An arginine on a helix of a protein adenylyltransferase marks the site considered here, a mostly helical surface that mixes charged and hydrophobic side chains. The binder is an antibody Fv with a heavy chain (HC) and a light chain (LC). All structures and outcomes below are computed, and none has been checked by experiment.

Target sequence: MNAEEIKKKAVPILKRYGVARAGVFGSMARGDAGAGSDVDILVELPKGASLLDLAGLKIELEGGLGNEVDVLTYNSLYPLLKERILSEEVAIL

Starting design: VH: EVQLQQSGAELVRPGALVKLSCKASGFTITKYLLHWVKQRPEQGLELIGWIVAKEGGAIYDPKFQDKASITADTSSNTAYLQLSSLTSEDTAVYYCARFDPLKNTYWGQGTTLTVSS VL: DIKMTQSPSSMSASLGESVTITCKASRDIDKFVSWYQQKPWKSPKTLIYYADNLEDGVPSRFSGSGSGQDYSLTISSLESDDTATYYCLQSHKRPYTFGSGTKLELK

Modelled complex:
Amino acid sequence: MNAEEIKKKAVPILKRYGVARAGVFGSMARGDAGAGSDVDILVELPKGASLLDLAGLKIELEGGLGNEVDVLTYNSLYPLLKERILSEEVAIL
Amino acid sequence: EVQLQQSGAELVRPGALVKLSCKASGFTITKYLLHWVKQRPEQGLELIGWIVAKEGGAIYDPKFQDKASITADTSSNTAYLQLSSLTSEDTAVYYCARFDPLKNTYWGQGTTLTVSS
Amino acid sequence: DIKMTQSPSSMSASLGESVTITCKASRDIDKFVSWYQQKPWKSPKTLIYYADNLEDGVPSRFSGSGSGQDYSLTISSLESDDTATYYCLQSHKRPYTFGSGTKLELK
């Protein structure tokens, strides 16, 4: 599964959660994913979203993609991780 | 095979409290969102809310916020709908369902609740 | 809340005829619509998801179409087993909302 396939399946789900900005990072973004690699997605949640909304989004993305998904928010990144993650991010929304 | 087995019919008095159950098999409730739906006779379907069983929290349609409590017991793979301060307006069939945004929906068989004054 | 206006509320049709049921959303719902069949005293059954995808095991005489705010369910070559009430559901924005239903009876 590549970033374009992830975009096609994930964007409808992301829009239902009011997400306006999202990208893929990690092995799927670098193109070095193996079998069983997680899909790593970075999202900007709308104002007022809760941790429960984030958990629901993760569950629905996993259902939609048929793969394990890690969902992070831009605001939750430590400075050093943020630099590395944004350097490899492939925008999907 | 995915199945949602709901508890049996209930006949209760106004003002009472009732707890309906929905036992899942063929999947683990922490990996999906489970929903509860109300249907009154000759009326449409209304979403009550849904649970993120992994986190133990539920999201409700505003009209049910003060009527319904949705919980889950992950060890028994079972979700629950509790309805309080029952009135004749609560007489309905209640369904649990597993909605998937890009795939099929699985429905329980429904539980009939009758609130008799 | 997104309102789903479903029409007609009821209809009669003969075996072998083709019928179309419509749902109009109050806002663009980006194909997040599903269609359900419900027979008396039974739970709903999924027919169509994401506007035009046929659920496994559903006969191909059922089809869905639409985009934006306007969606439809078509049943071609009606059979006696198709006597039921049909509902649409939008799942674009919470709260998810159902159409009011269409009761289909065979003559």

Numbering is sequential along each chain, rather than by an antibody scheme. Binder residues are marked HC or LC, and unmarked residues belong to the target.

At the start, LC Phe32 and HC Pro101 rest against Arg16, while LC Tyr96 and the backbone of LC Ser91 hydrogen-bond to it. HC Leu33 and HC Val52 cover the helix running from Leu52 to Glu60. Each mutant is built on the running best and compared with it.

Problem 1. What follows from HC V52P and G57R in CDR-H2, with HC P101I and K103Y in CDR-H3?

Solution. Predicted binding is reduced, so the starting design stays. HC Val52 had packed on Leu52 and Ala55, HC Gly57 grazed Leu52, HC Pro101 met Arg16 and Glu60, and HC Lys103 hydrogen-bonded to the Gly63 backbone. The mutant cannot be placed reliably. Moving prolines and replacing glycine could reshape both loops, but no single mutation can be blamed.

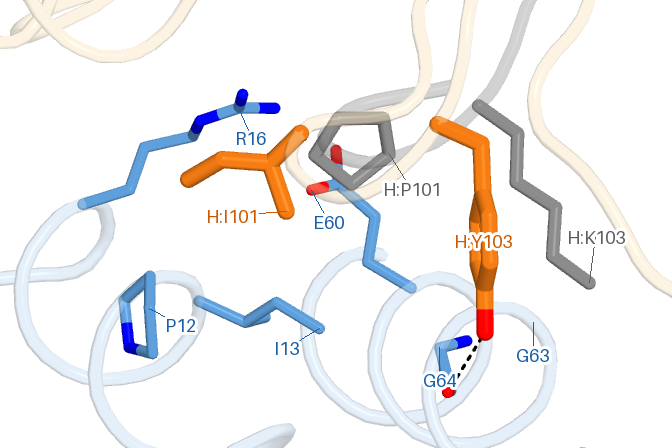
HC P101I and K103Y near Arg16, Glu60 and Gly63, with old side chains gray, new ones orange and target residues blue. In every panel, a dashed line is a polar contact in that particular model; the text follows the consensus of the predictions, so the two can differ.

Problem 2. What does LC E55N do in CDR-L2?

Solution. The mutant is predicted to bind much more tightly and becomes the running best. Neither side chain touches the target steadily, although HC Lys31 gains a salt bridge with Glu68. Removing a negative charge may act indirectly; the local contacts do not explain the gain.

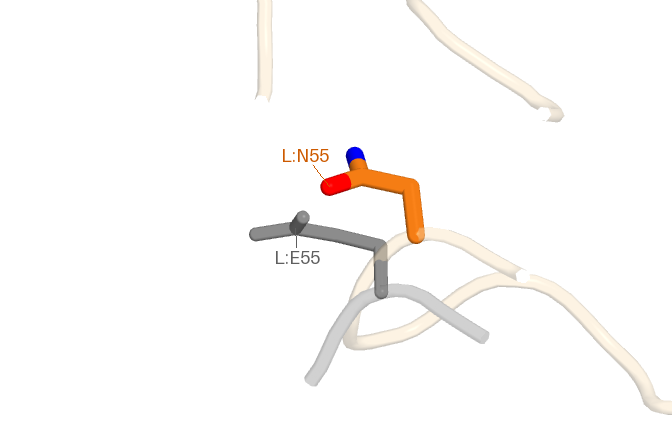
LC E55N, with no target residue close enough to draw.

Problem 3. How does HC L33F fare with LC D30S?

Solution. Binding is far less likely, by the model, and the pair is dropped. In CDR-H1, HC Leu33 had lain on Gly56, Ile59 and Glu60, whereas LC Asp30 only brushed Lys15. No dependable pose emerges. A rigid ring may fit poorly against that helix, though the serine could also contribute.

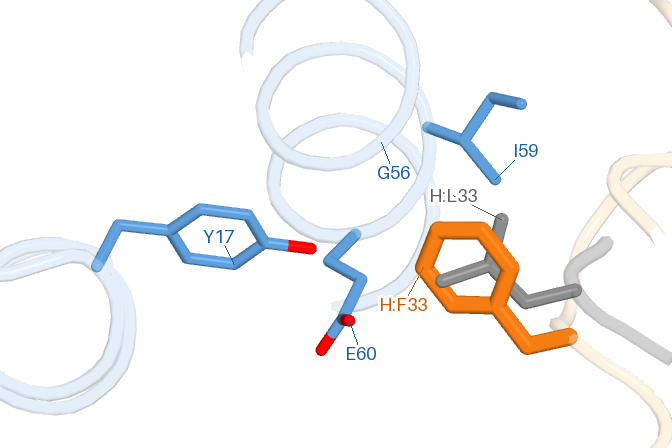
HC L33F beside Tyr17, Gly56, Ile59 and Glu60.

Problem 4. What happens with HC E55A and P101W?

Solution. Predicted binding is improved, and both mutations are carried forward. HC Ala55 loses most of the glutamate's packing on the target's Leu52 and Ala55, while HC Trp101 packs on Arg16 as proline did. LC Asp30 gains a salt bridge with Lys15, LC Phe32 also reaches Lys15, and HC Asp100 no longer sits close to the like-charged Glu60. These indirect changes may account for the benefit.

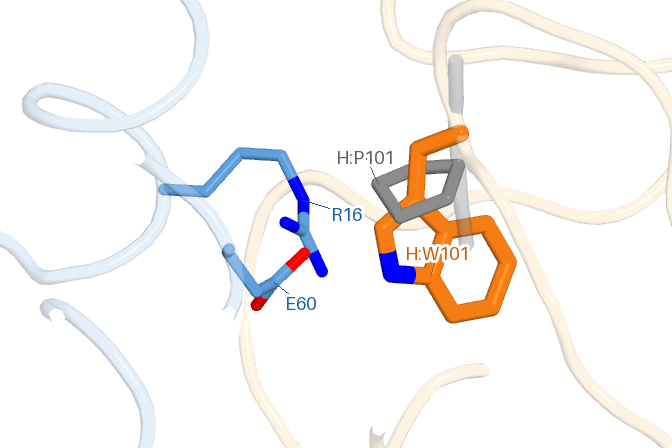
HC P101W with Arg16 and Glu60.

Problem 5. What is the effect of HC W101L with LC F32Y?

Solution. The modelled interaction gets much weaker, leaving the running best in place. Both original rings lay against Arg16, and LC Phe32, in CDR-L1, also covered Pro12 and Lys15. The model finds no trustworthy arrangement for the mutant, so the cause is unclear.

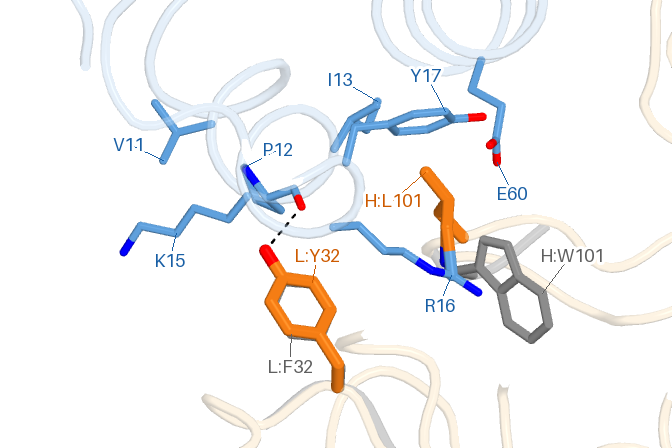
LC F32Y and HC W101L around Pro12, Lys15 and Arg16.

Problem 6. What comes of HC K31S and G57K together with LC S91H and Y96L?

Solution. The set is predicted to be very harmful and is discarded. The two HC residues made only glancing contacts, but LC Ser91 and LC Tyr96, in CDR-L3, hydrogen-bonded to Arg16. Leucine cannot replace the tyrosine's hydroxyl, and histidine may crowd the arginine. With the pose uncertain, these remain guesses.

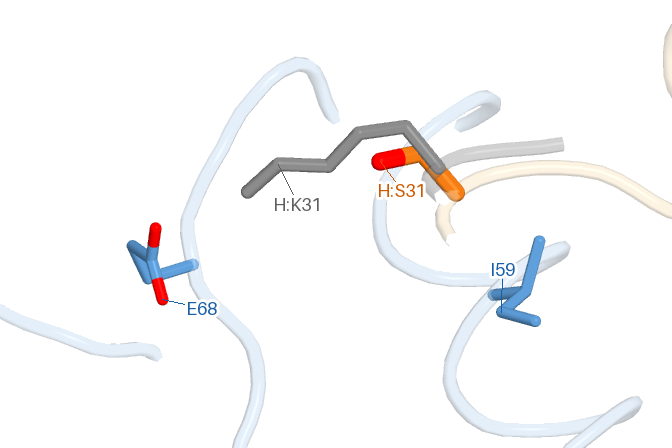
HC K31S near Ile59 and Glu68, with the mutant laid onto the earlier design's pose.

Problem 7. How does HC L33W perform alone?

Solution. It is predicted to bind far more weakly and is not kept. The leucine had packed on Ile59 and Glu60, and tryptophan yields no convincing complex. Together with the phenylalanine result, this suggests too little room for an aromatic ring.

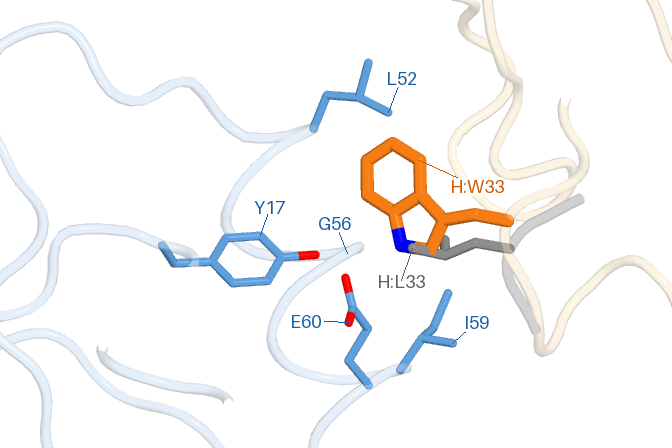
HC L33W facing Gly56, Ile59 and Glu60.

Problem 8. What does the reversion HC A55E do?

Solution. Predicted binding is essentially unchanged, and alanine stays. Glutamate restores packing on the target's Leu52 and Ala55 without evident benefit. The position seems tolerant, which points to HC P101W as the likelier contributor in mutant 4.

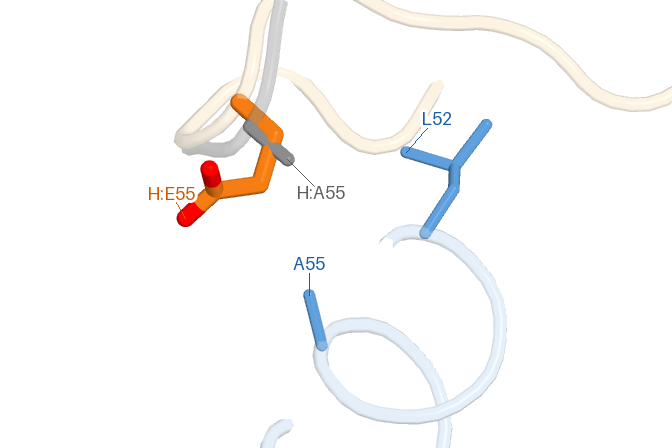
HC A55E next to the target's Leu52 and Ala55.

Problem 9. What results from HC L33D with LC F32L, R94T and Y96H?

Solution. By the model, this mutant is much less likely to bind, and it is set aside. It has no well-defined pose. Aspartate puts a negative charge where leucine met Ile59 and Glu60. The LC mutations remove the ring over Pro12, Lys15 and Arg16, the arginine that now pairs with Asp53, and the tyrosine bonded to Arg16. Any of these could be costly.

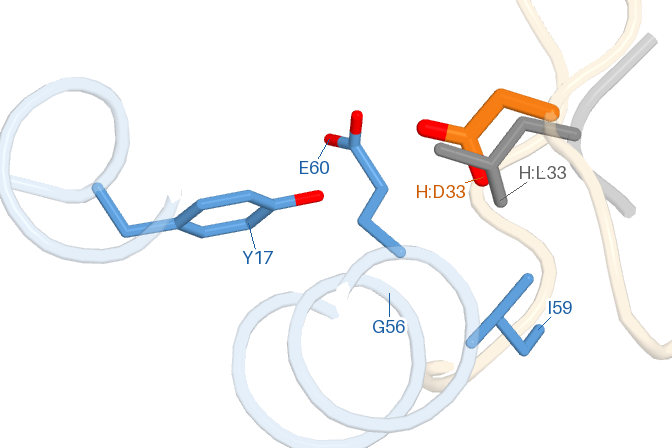
HC L33D near Ile59 and Glu60, with the mutant superposed on the earlier design's pose.

Problem 10. How do LC F32M and R94V fare as a pair?

Solution. Predicted binding is sharply reduced, and neither is retained. Methionine only skims Pro12, Lys15 and Arg16, where phenylalanine had packed. Valine loses the Asp53 salt bridge, and LC Tyr96 lets go of Arg16. The flat ring and the positive charge both look useful, though their shares cannot be separated.

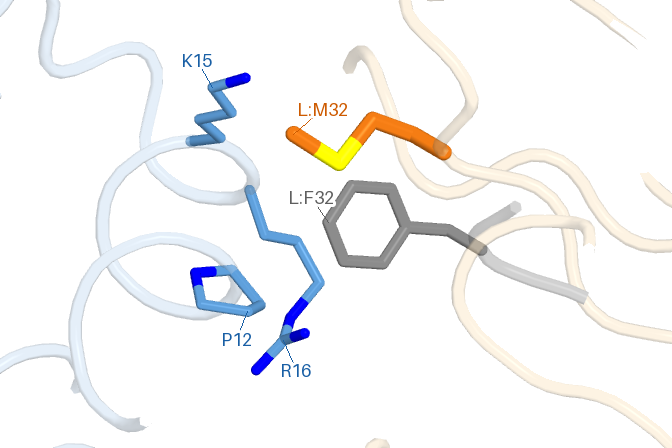
LC F32M alongside Pro12, Lys15 and Arg16.

Problem 11. What about HC W101P with LC H92Y?

Solution. The pair is predicted to be harmless but no better, so the running best stands. Proline packs on Arg16 as tryptophan did, and LC Tyr92 grazes it as histidine did. HC Asp100 returns to the vicinity of Glu60, and LC Phe32 leaves Lys15. Either the tyrosine compensates, or tryptophan matters less than mutant 8 implied.

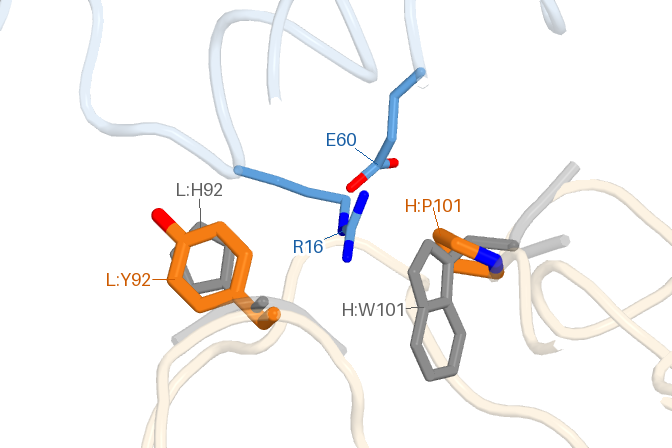
HC W101P and LC H92Y with Arg16 and Glu60.

Problem 12. What does HC V52A do by itself?

Solution. The modelled interaction becomes far weaker, so valine remains. Its branched side chain covered Leu52 and Ala55, whereas alanine just brushes Ile59. HC Leu33 picks up Gly56, apparently without making up for the lost hydrophobic packing.

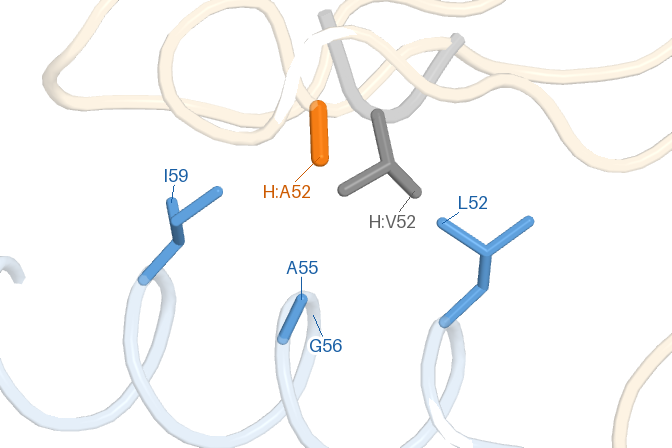
HC V52A among Leu52, Ala55, Gly56 and Ile59.

Problem 13. What follows from HC D100M, W101L and T105Q with LC F32Y?

Solution. This mutant is predicted to bind more tightly and becomes the running best. HC Met100 packs on Ile59 and Glu60, where aspartate had no steady contact. HC Leu101 extends beyond Arg16 to Pro12 and Ile13, and its backbone hydrogen-bonds to Glu60. LC Tyr32 packs on Pro12 and Arg16 and hydrogen-bonds to their backbone. HC Lys103 settles on Gly63, and LC Ser91 now bonds to Arg16 through its side chain instead of its backbone. The LC Asp30 salt bridge and LC Tyr96 hydrogen bond are lost.

Mutant 5 had the same leucine and tyrosine, so the difference lies in HC D100M and T105Q. Position 105 makes no steady contact before or after, making methionine the likelier cause: it may let CDR-H3 approach Glu60 without charge repulsion.

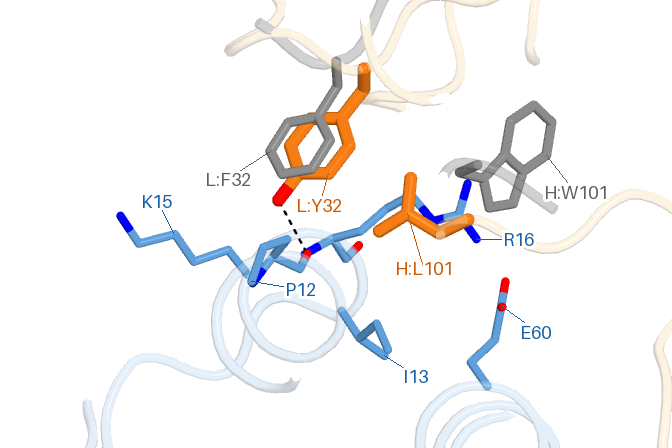
LC F32Y and HC W101L with Pro12, Ile13, Arg16 and Glu60.

Problem 14. How does HC L101H fare with LC Y50M?

Solution. The pair is predicted to be strongly harmful and is dropped. Histidine lands on Gly63, abandoning the leucine's contacts with Pro12, Ile13, Arg16 and Glu60. In CDR-L2, methionine scarcely reaches Pro12, which the tyrosine had covered. HC Leu102 leaves Lys9, and LC Tyr32 and LC Ser91 lose their bonds to Arg16, suggesting that these contacts support one another.

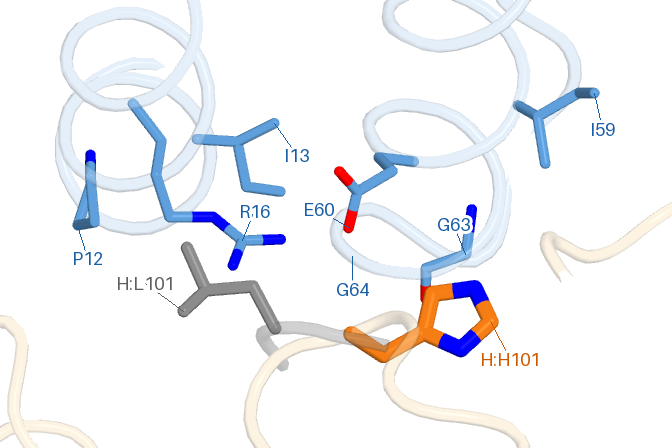
HC L101H amid Pro12, Ile13, Arg16, Glu60 and Gly63.

Problem 15. What happens when HC L101H accompanies LC S91W?

Solution. Predicted binding is greatly reduced, and the running best holds. Histidine touches Ile13 and hydrogen-bonds to Arg16, but gives up Pro12 and Glu60. Tryptophan trades the serine's hydrogen bond to Arg16 for packing. HC Val52 loses Gly56, HC Leu102 loses Lys9, and LC Tyr32 loses its bond to the Arg16 backbone. The polar ring may suit this patch poorly, though histidine is never tried alone.

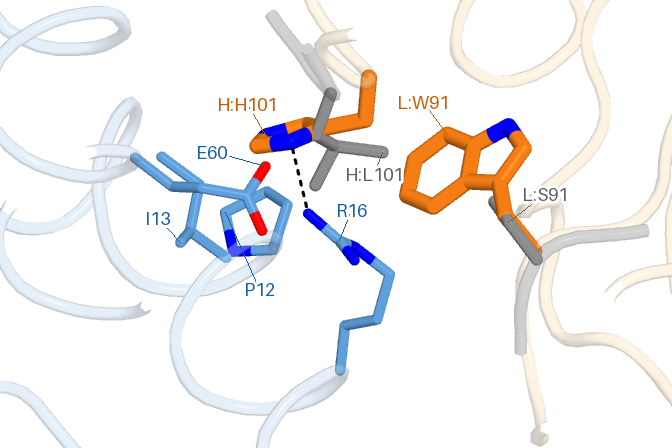
HC L101H and LC S91W near Pro12, Ile13, Arg16 and Glu60.

Problem 16. What is the effect of HC G57S with L101M?

Solution. The mutant is much less likely to bind, by the model, and is not adopted. Methionine keeps the leucine's contacts, serine packs on Leu52 more fully than glycine did, and HC Val52 loses Gly56. Such small changes hardly explain the drop. CDR-H2 may need glycine's backbone freedom, or flexible methionine may fit less snugly.

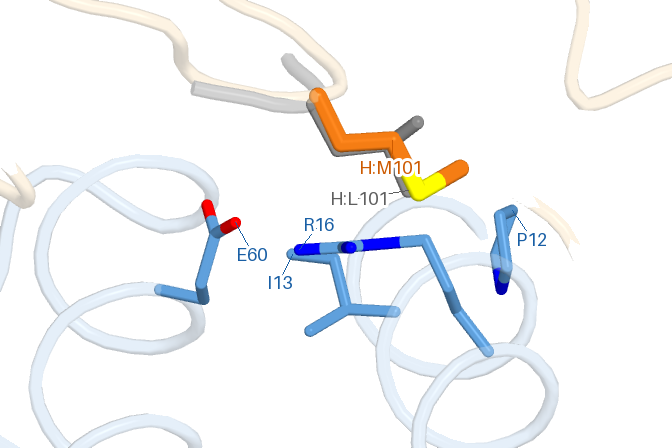
HC L101M against Pro12, Ile13, Arg16 and Glu60.

The overall best is mutant 13, predicted to bind far more tightly than the starting design and modelled with a confident interface. It carries HC E55A, D100M, P101L and T105Q, and LC F32Y and E55N.

Final design: VH: EVQLQQSGAELVRPGALVKLSCKASGFTITKYLLHWVKQRPEQGLELIGWIVAKAGGAIYDPKFQDKASITADTSSNTAYLQLSSLTSEDTAVYYCARFMLLKNQYWGQGTTLTVSS VL: DIKMTQSPSSMSASLGESVTITCKASRDIDKYVSWYQQKPWKSPKTLIYYADNLNDGVPSRFSGSGSGQDYSLTISSLESDDTATYYCLQSHKRPYTFGSGTKLELK

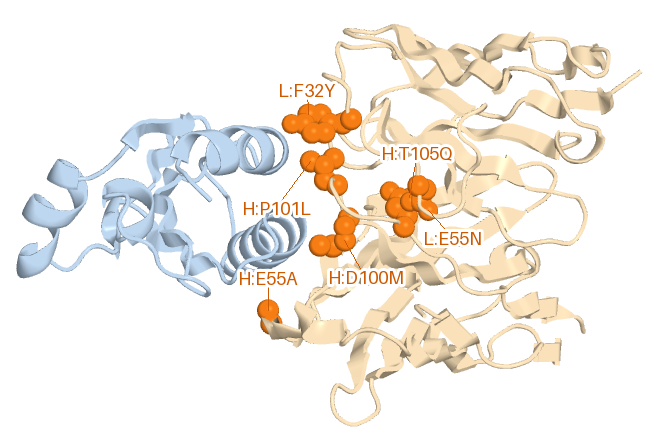
The whole final complex, with the target pale blue, the binder pale orange and side chains that differ from the start as orange spheres.

The predictions favor a binder that surrounds Arg16 with packing and hydrogen bonds. That means leucine at HC 101, also covering Pro12 and Ile13, tyrosine at LC 32 and a small hydroxyl side chain at LC 91. The leucine and tyrosine are favored in the company of HC Met100, an uncharged neighbor for Ile59 and Glu60, and HC Gln105. Along the Leu52 to Glu60 helix, the model prefers moderate aliphatic side chains, HC Leu33 and HC Val52. At the edges, LC Arg94 pairs with Asp53, LC Tyr50 covers Pro12, and HC Leu102 reaches Lys9 and Ile13. Away from the contacts, asparagine is much preferred to glutamate at LC 55.

The clearest things to avoid are tryptophan at HC 33 and alanine at HC 52. Histidine at HC 101, replacement of HC Gly57 and loss of LC Arg94 also look unfavorable, although each is seen only alongside other mutations.